The target is an HTH merR-type domain-containing protein from Hyphomicrobiales.

Target sequence: MDANTFDALGSSAIPGRSYAAEDVYTIGDLAREFGVTLRALRFYEDKGLLSPRREGLARLYSPSDRERLTVILKGKRLGFTLAEIRALVAAHEGHGGRDLALTRERCMTQLSQLERQRADIDAAIAELRDTADRLAAAA

Starting antibody Fv, with heavy chain (HC) and light chain (LC) each numbered sequentially: VH: EVQLVQSGAEVKKPGSSVKVSCKASGYTFTNSFMHWVRQAPGQGLEWIGEIDPEKGKTNYNQKFKDRATLTVDKSTSTAYMELSSLRSEDTAVYYCARTPTIDDPKYGFDIWGQGTLVTVSS VL: DIQMTQSPSSVSASVGDRVTITCKASQGINNFLAWYQQKPGKSPKLLIYAAGNLQSGVPSRFSDSGSGTDFTLTISSLQPEDFATYFCQQYFDAPLTFGGGTKVEIK

Predicted structure:
Amino acid sequence: MDANTFDALGSSAIPGRSYAAEDVYTIGDLAREFGVTLRALRFYEDKGLLSPRREGLARLYSPSDRERLTVILKGKRLGFTLAEIRALVAAHEGHGGRDLALTRERCMTQLSQLERQRADIDAAIAELRDTADRLAAAA
Amino acid sequence: EVQLVQSGAEVKKPGSSVKVSCKASGYTFTNSFMHWVRQAPGQGLEWIGEIDPEKGKTNYNQKFKDRATLTVDKSTSTAYMELSSLRSEDTAVYYCARTPTIDDPKYGFDIWGQGTLVTVSS
Amino acid sequence: DIQMTQSPSSVSASVGDRVTITCKASQGINNFLAWYQQKPGKSPKLLIYAAGNLQSGVPSRFSDSGSGTDFTLTISSLQPEDFATYFCQQYFDAPLTFGGGTKVEIK
Repeated sequence: MDANTFDALGSSAIPGRSYAAEDVYTIGDLAREFGVTLRALRFYEDKGLLSPRREGLARLYSPSDRERLTVILKGKRLGFTLAEIRALVAAHEGHGGRDLALTRERCMTQLSQLERQRADIDAAIAELRDTADRLAAAA
Repeated sequence: EVQLVQSGAEVKKPGSSVKVSCKASGYTFTNSFMHWVRQAPGQGLEWIGEIDPEKGKTNYNQKFKDRATLTVDKSTSTAYMELSSLRSEDTAVYYCARTPTIDDPKYGFDIWGQGTLVTVSS
Repeated sequence: DIQMTQSPSSVSASVGDRVTITCKASQGINNFLAWYQQKPGKSPKLLIYAAGNLQSGVPSRFSDSGSGTDFTLTISSLQPEDFATYFCQQYFDAPLTFGGGTKVEIK
């Protein structure tokens, strides 16, 4: 647990948290830490990207779940779909499952897609500026 | 065009149940959470709950969890909200609403149904 | 539950006026706040999401500011079609909750 109190050995002195054999995070803990909504976290669970333990009505996330959320968000930041992220995480889950299973070829493909999206946005911006100029000239 | 079209107004007696439908069109039904919100006359908005239409998984406002049931029919792209043990305080307009995509749930409710008035009176 | 406190409850204004509406969350909600406009007999219409993102088709005279707990909706120059009730909503944590509303009335 990174933001609360010191505990290099994994136990926690934070009031209201379990001191059992494992550290756990609530859905609210993860939402606040990572700047995501509860709906996003439930969606990732529904898609099999996160597998929290249920305890009554509560969802309890492990440190492994937290780490997987970090990887999911990295993949989204790079412009991958969740289906692509699931495949990349699954391919890497063996020993290096703390990151996306990216080859240089896959990186270059994604880069090309992002560069194309940027060019499309630039073209749309240019068109709107031209349209605005024409409307001002007609006034 | 993305649309949510709800069933018509209903008049109900206390103690009965109501089931409001919400038919989606113009988008892939399973790509967005469906939400239900109500508004009592002259009052604000109250969230009832949400459903993931792909899995049917629900999350309810605790206030309604014992009386509300959210379901979907994927074959007709229709969401349903059933509220049981009706009281006069349940008189309200009931709305369905969606987020734009389930894949990026940062958005608010971009499309709302037209609303369904449910009147509970003896 | 996260309570959303919205003020004022009503405001009387003239066409062309700058109108400011505030919304305060009882705890931090990052930027997961939306603003809605509702006209009598109609469903709410999304204006702004994720604090600062203007919904498509919404005039640029609508803007917001804030993060964390304190948020403001501004209509820079009120138009006749802007007389309506406005709601804020947090969608950071369940239950999703709305402010009490602000009715903007013609002076």

All structures and outcomes described here are computational predictions about the binding interface, not measurements.

Q: What happens when HC Lys57Glu, Thr99Trp and Ile102Glu are made in the starting design?

A: Predicted binding is weaker. Position 57 lies in CDR-H2 and the other two in CDR-H3. Neither design can be placed reliably on the target, so there are no contacts to explain the difference. The starting design remains the current lead.

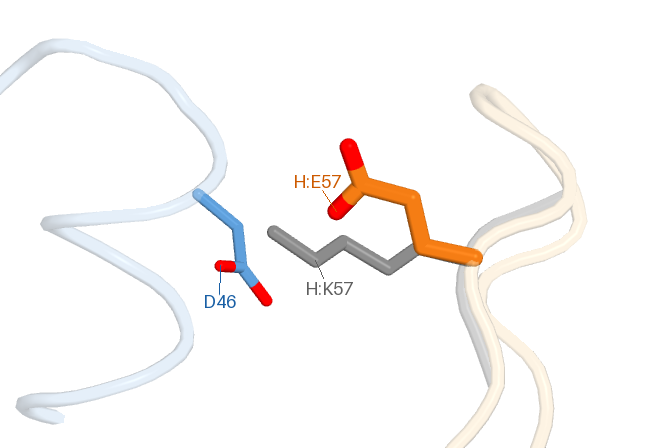
HC Lys57Glu near target Asp46, with the old binder laid onto the new pose; close-ups show the old side chain in gray, the new in orange and target residues in blue. Here and below, any dashes link polar atoms that lie close in one sampled model; the text counts only contacts that most of the models share.

Q: How does a variant with HC Asp52Leu, Lys55Asp and Ile102Phe fare?

A: It outperforms the starting design in silico and becomes the current lead. The antibody now adopts a defined pose. In CDR-H2, Leu52 rests against target Phe43 and Asp55 forms a salt bridge with target Lys47, which the original lysine might have repelled. In CDR-H3, Phe102 meets target Phe43 and Leu82. Both charge pairing and hydrophobic contact plausibly contribute, but no single substitution can be credited.

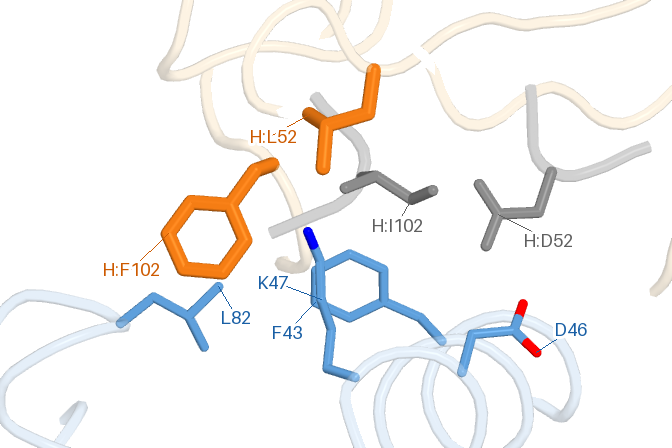
HC Ile102Phe and Asp52Leu with target Phe43, Asp46, Lys47 and Leu82.

Q: What does LC Phe32His do in CDR-L1?

A: Predicted binding is about the same, and the current lead keeps phenylalanine. LC Phe32 lies across the target loop of Gly35, Val36 and Thr37. Histidine still covers the latter two and hydrogen bonds to the glycine backbone, while HC Lys57 loses its packing against target Asp46. This loop seems to accept either flat ring, with no net reward for the added hydrogen bond.

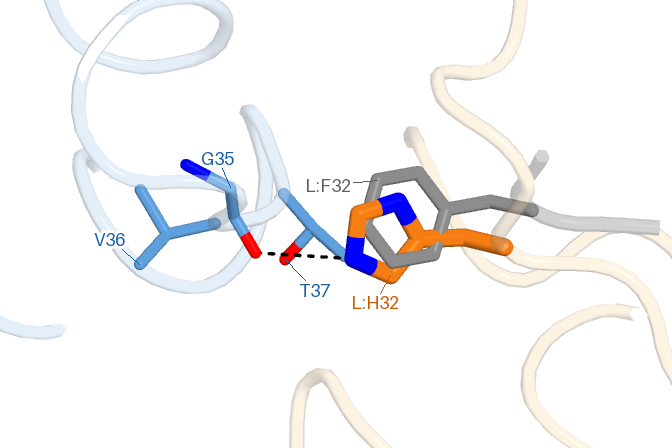
LC Phe32His beside target Gly35, Val36 and Thr37.

Q: What is the effect of HC Asp55Pro in CDR-H2?

A: It is predicted to diminish binding sharply. The aspartate pairs with target Lys47, and with proline in its place the antibody has no dependable pose. Proline removes the negative charge and also restricts the backbone, so the cause could be the missing salt bridge, a distorted loop or both.

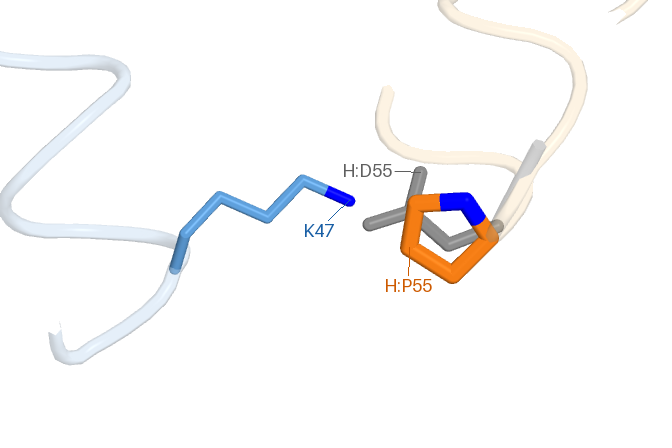
HC Asp55Pro near target Lys47, with the variant laid onto the earlier pose.

Q: How do HC Glu50Phe, HC Pro105Lys and LC Phe92Trp perform together?

A: They underperform badly in silico. In the current lead, HC Glu50 forms a salt bridge with target Arg39, and HC Pro105 sits against target Thr37. LC Phe92, in CDR-L3, contacts target Ala31, Thr37 and Leu38, sharing a backbone hydrogen bond with the last. The variant cannot be positioned with confidence. Leaving the arginine without its acidic partner is one likely cost, though the bulkier side chains at the other positions could also crowd the site.

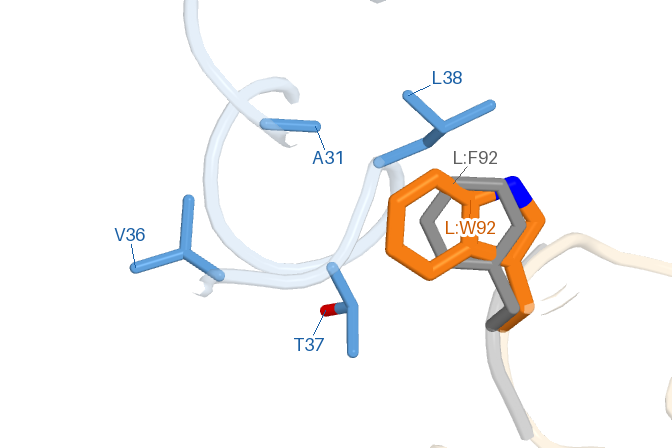
LC Phe92Trp with target Ala31, Val36, Thr37 and Leu38, overlaid on the earlier pose.

Q: What about LC Asp93Met, in CDR-L3?

A: This substitution is expected to hurt. LC Asp93 touches target Leu38 and makes a salt bridge with target Arg42. Methionine could in principle suit the leucine, but it offers the arginine no opposite charge, and the pose becomes uncertain. That suggests the charge is the more valuable feature here.

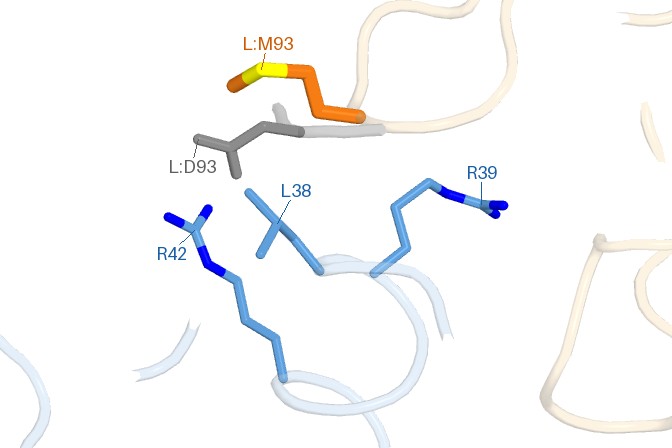
LC Asp93Met with target Leu38, Arg39 and Arg42.

Q: What comes of combining HC Glu50Ile with LC Phe32Ile and Leu96Phe?

A: Predicted binding is much weaker, and no reliable pose emerges. The variant removes the acid facing target Arg39, replaces the ring lying on target Gly35, Val36 and Thr37, and enlarges LC residue 96, which as leucine only grazes that same arginine. More hydrophobic surroundings probably suit the charged arginine poorly, but the three effects cannot be separated.

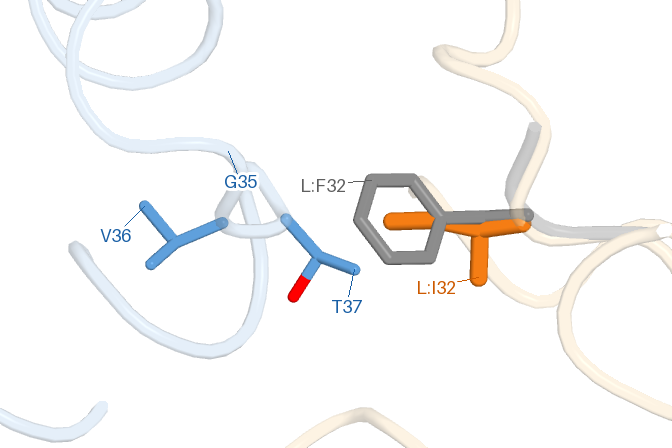
LC Phe32Ile with target Gly35, Val36 and Thr37, overlaid on the earlier pose.

Q: How does the design respond to HC Phe33Asp, Glu50Lys and Asp103Trp?

A: The combination is expected to hurt greatly. In the current lead, Phe33 of CDR-H1 packs against target Phe43. Asp103 of CDR-H3 touches that ring too, hydrogen bonds to target Tyr44 and pairs with target Lys76. The variant, whose placement is unresolved, changes both and puts a positive charge where HC Glu50 faced target Arg39. Every variant so far that replaces Glu50 falls far behind, which points to its importance, although each carries other substitutions.

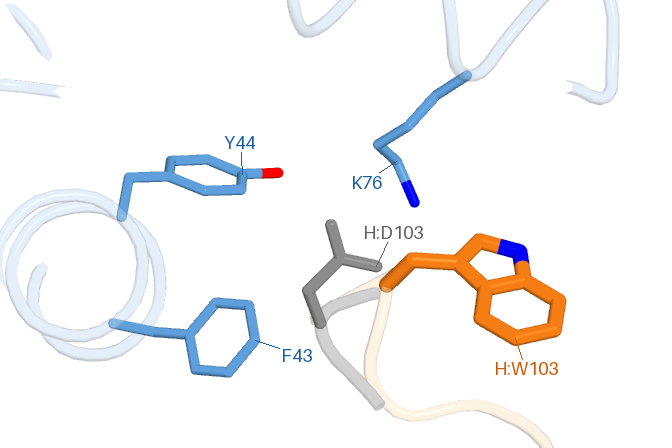
HC Asp103Trp with target Phe43, Tyr44 and Lys76, overlaid on the earlier pose.

Q: What does HC Phe102Pro do in CDR-H3?

A: It is predicted to boost binding greatly, and this variant becomes the current lead. Phenylalanine reaches target Phe43 and Leu82, whereas proline nestles against target Arg39 and Phe43. Nearby residues join in: HC Thr101 now contacts target Phe43, and HC Tyr107 hydrogen bonds to target Arg39. The compact, rigid proline may hold the loop in a shape that fits this target helix more closely.

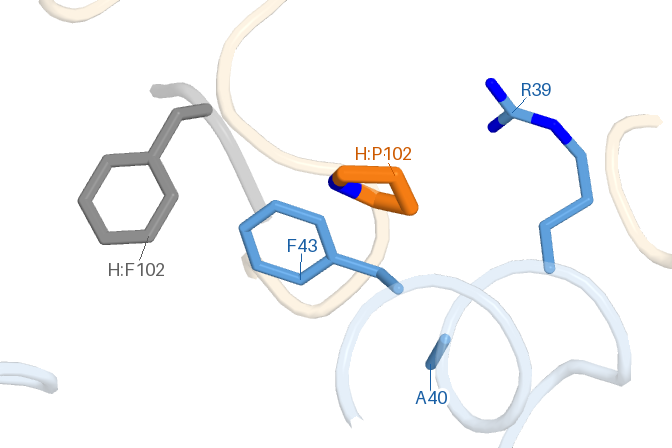
HC Phe102Pro with target Arg39, Ala40 and Phe43, the old binder laid onto the new pose.

Q: How does HC Tyr107Ile, in the same loop, compare?

A: It underperforms the current lead in silico. Isoleucine has no polar side-chain group to take over the tyrosine's hydrogen bond with target Arg39, and it makes no consistent contact with the target. LC Asn30 gains a hydrogen bond to the backbone of target Ala31, apparently too little to compensate.

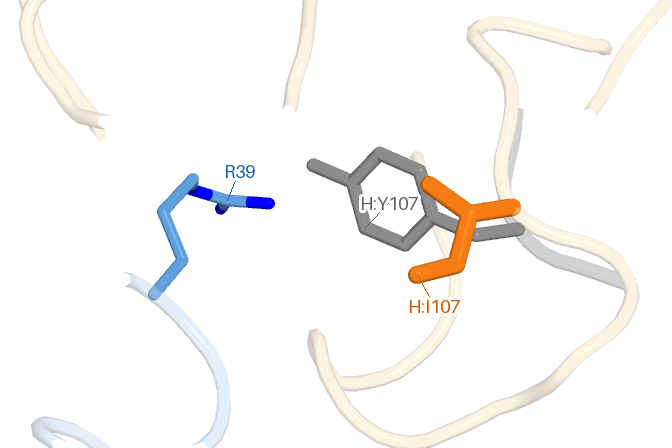
HC Tyr107Ile beside target Arg39.

Q: What happens with HC Leu52Trp, HC Lys57Asn and LC Phe92Leu?

A: Together they are predicted to diminish binding. HC Trp52 packs against target Phe43 and Lys47, which leucine only brushes in the current lead. However, HC Asn57 gives up the lysine's salt bridge with target Asp46, and HC Glu54 loses its bridge to target Lys47. LC Leu92 keeps the backbone hydrogen bonds to target Leu38 and Arg39 but no longer reaches Ala31. Other packing contacts come and go, and the lost charge pairs may outweigh what is gained.

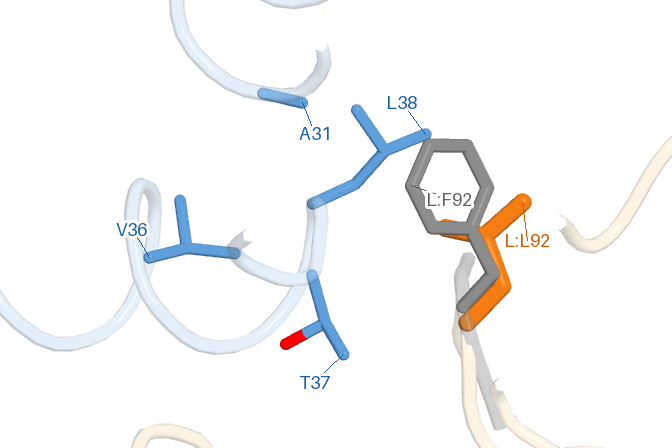
LC Phe92Leu with target Ala31, Val36, Thr37 and Leu38.

Q: What is the effect of HC Phe33Val with Tyr107Asp?

A: Predicted binding is weaker. HC Val33 lacks the ring that met target Phe43 and merely skims target Arg39. HC Asp107, despite its charge, finds no stable partner, so the tyrosine's hydrogen bond to that arginine disappears. HC Pro102 trades its packing on the arginine for a backbone hydrogen bond, while HC Thr101 and LC Leu96 lose their packing on target Phe43 and Arg39, respectively. Both replacements may simply be too short.

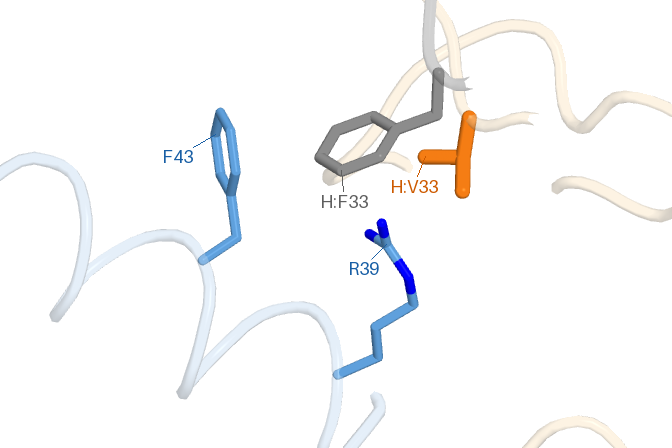
HC Phe33Val with target Arg39 and Phe43.

Q: How do HC Lys57Tyr and Asp103Gln fare as a pair?

A: They leave predicted binding essentially unchanged and are not carried forward. HC Tyr57 replaces the salt bridge to target Asp46 with a hydrogen bond and spreads over target Phe43 and Lys47. HC Gln103 holds target Lys76 through packing and a backbone hydrogen bond, but loses the salt bridge and the contacts with target Phe43 and Tyr44. The pose shifts, adding contact at HC Leu52 and removing some at HC Glu54, Thr101 and Pro102. Gains and losses appear to cancel.

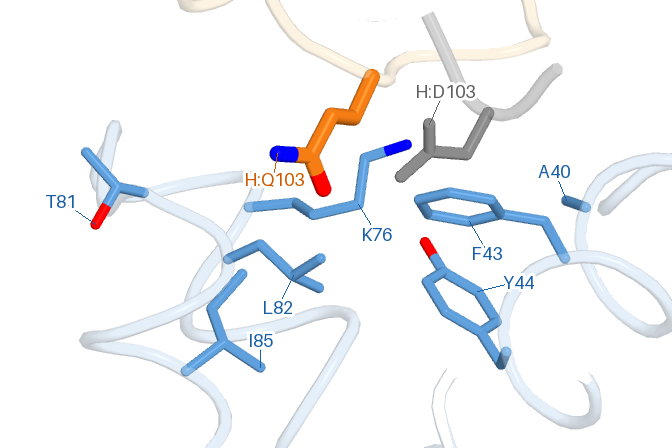
HC Asp103Gln with target residues including Phe43, Tyr44 and Lys76.

Q: What comes of HC Leu52Asp with LC Phe92Tyr?

A: Predicted binding is stronger, and both substitutions enter the current lead. HC position 52 returns to its starting aspartate, exchanging marginal contact with target Phe43 and Lys47 for a salt bridge to that lysine. LC Tyr92 preserves the phenylalanine's packing and backbone hydrogen bonds, and its neighbor Tyr91 gains contact with target Thr37. The salt bridge is an appealing explanation, but neither substitution is tested alone.

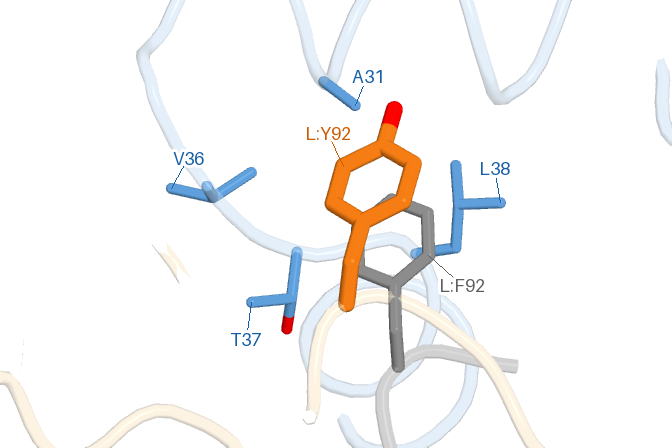
LC Phe92Tyr with target Ala31, Val36, Thr37 and Leu38.

Q: How does the design respond to HC Glu54Tyr and Asp103Ser?

A: The pair is expected to hurt. HC Glu54 forms a salt bridge with target Lys47, whereas tyrosine makes no lasting contact. HC Ser103 still touches target Tyr44 and hydrogen bonds to target Lys76, but it loses the salt bridge, the hydrogen bond to Tyr44 and the packing on Phe43. Taking an acidic partner from both target lysines at once probably accounts for the decline.

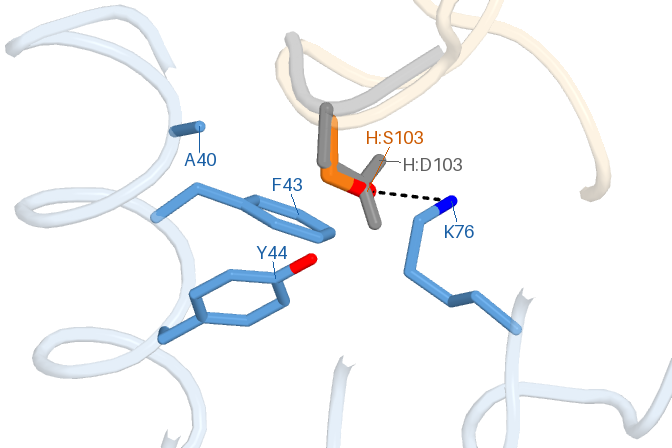
HC Asp103Ser with target Ala40, Phe43, Tyr44 and Lys76.

Q: What does HC Thr101Ser do in CDR-H3?

A: The variant performs on a par with the current lead in silico, so threonine stays. Serine rests against target Phe43 just as threonine does, suggesting that the extra methyl group adds little.

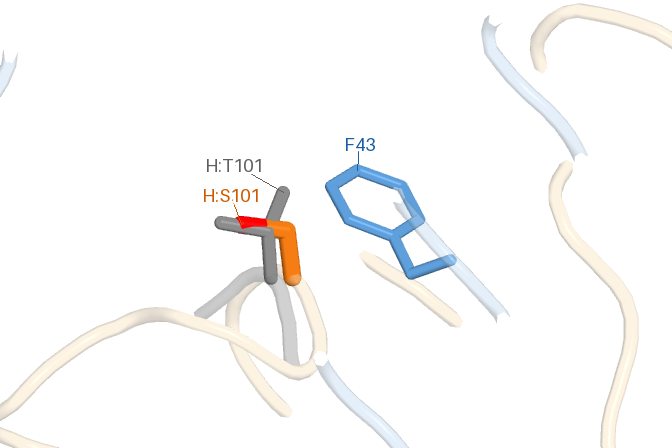
HC Thr101Ser beside target Phe43.

Q: What is the effect of HC Asp103Phe?

A: It is predicted to diminish binding and is not kept. Phenylalanine still packs against target Phe43, Tyr44 and Lys76 and extends to Leu82 and Ile85, but it cannot make the aspartate's hydrogen bond or salt bridge. Elsewhere, HC Lys57 loses its bridge to target Asp46, HC Tyr107 its hydrogen bond to target Arg39, and LC Tyr91 its contact with target Thr37. The wider hydrophobic contact seems not to repay these losses.

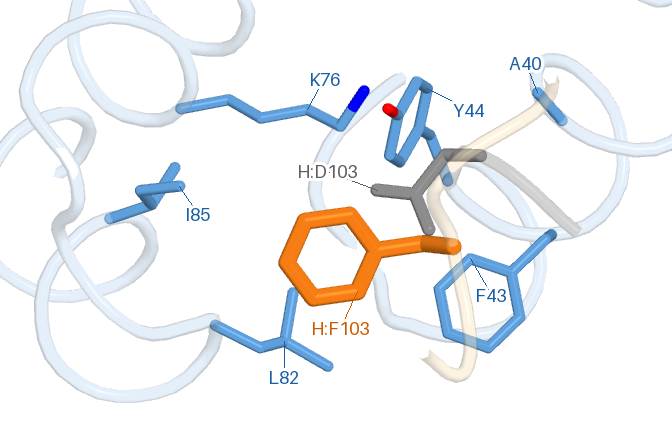
HC Asp103Phe with target Ala40, Phe43, Tyr44, Lys76, Leu82 and Ile85.

Q: Which design ranks highest overall?

A: It is the variant that differs from the start by HC Lys55Asp, HC Ile102Pro and LC Phe92Tyr. Its predicted binding is much stronger than that of the starting design, and its interface is modelled with moderate confidence.

Final sequence: VH: EVQLVQSGAEVKKPGSSVKVSCKASGYTFTNSFMHWVRQAPGQGLEWIGEIDPEDGKTNYNQKFKDRATLTVDKSTSTAYMELSSLRSEDTAVYYCARTPTPDDPKYGFDIWGQGTLVTVSS VL: DIQMTQSPSSVSASVGDRVTITCKASQGINNFLAWYQQKPGKSPKLLIYAAGNLQSGVPSRFSDSGSGTDFTLTISSLQPEDFATYFCQQYYDAPLTFGGGTKVEIK

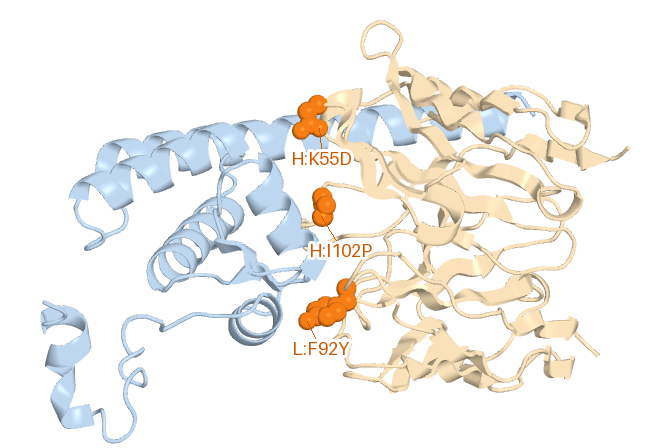
The final complex, with the target in pale blue, the binder in pale orange and side chains that differ from the start as orange spheres.

Q: What does this target want from a binder?

A: The predictions favor acidic side chains facing the positive charges on the target's helices: HC Glu50 for Arg39, LC Asp93 for Arg42, HC Asp103 for Lys76, and HC Asp52, Glu54 and Asp55 around Lys47. HC Lys57 supplies the opposite charge for target Asp46.

They also favor close packing around target Phe43 and Arg39, with an aromatic ring at HC 33, threonine or serine at HC 101, a hydrogen-bonding tyrosine at HC 107 and proline at HC 102, the clearest gain from a single substitution. On the light chain, phenylalanine or histidine at 32 covers the target loop from Gly35 to Thr37, while tyrosine or phenylalanine at 92 reaches target Ala31 and pairs its backbone with Leu38 and Arg39.

The predictions argue against replacing HC Glu50, putting proline at HC 55, shortening HC Tyr107, or trading the acids at LC 93 and HC 103 for hydrophobic side chains. Polar replacements at HC 57 and 103 can break even together, but extra hydrophobic contact at the cost of a salt bridge is generally expected to hurt.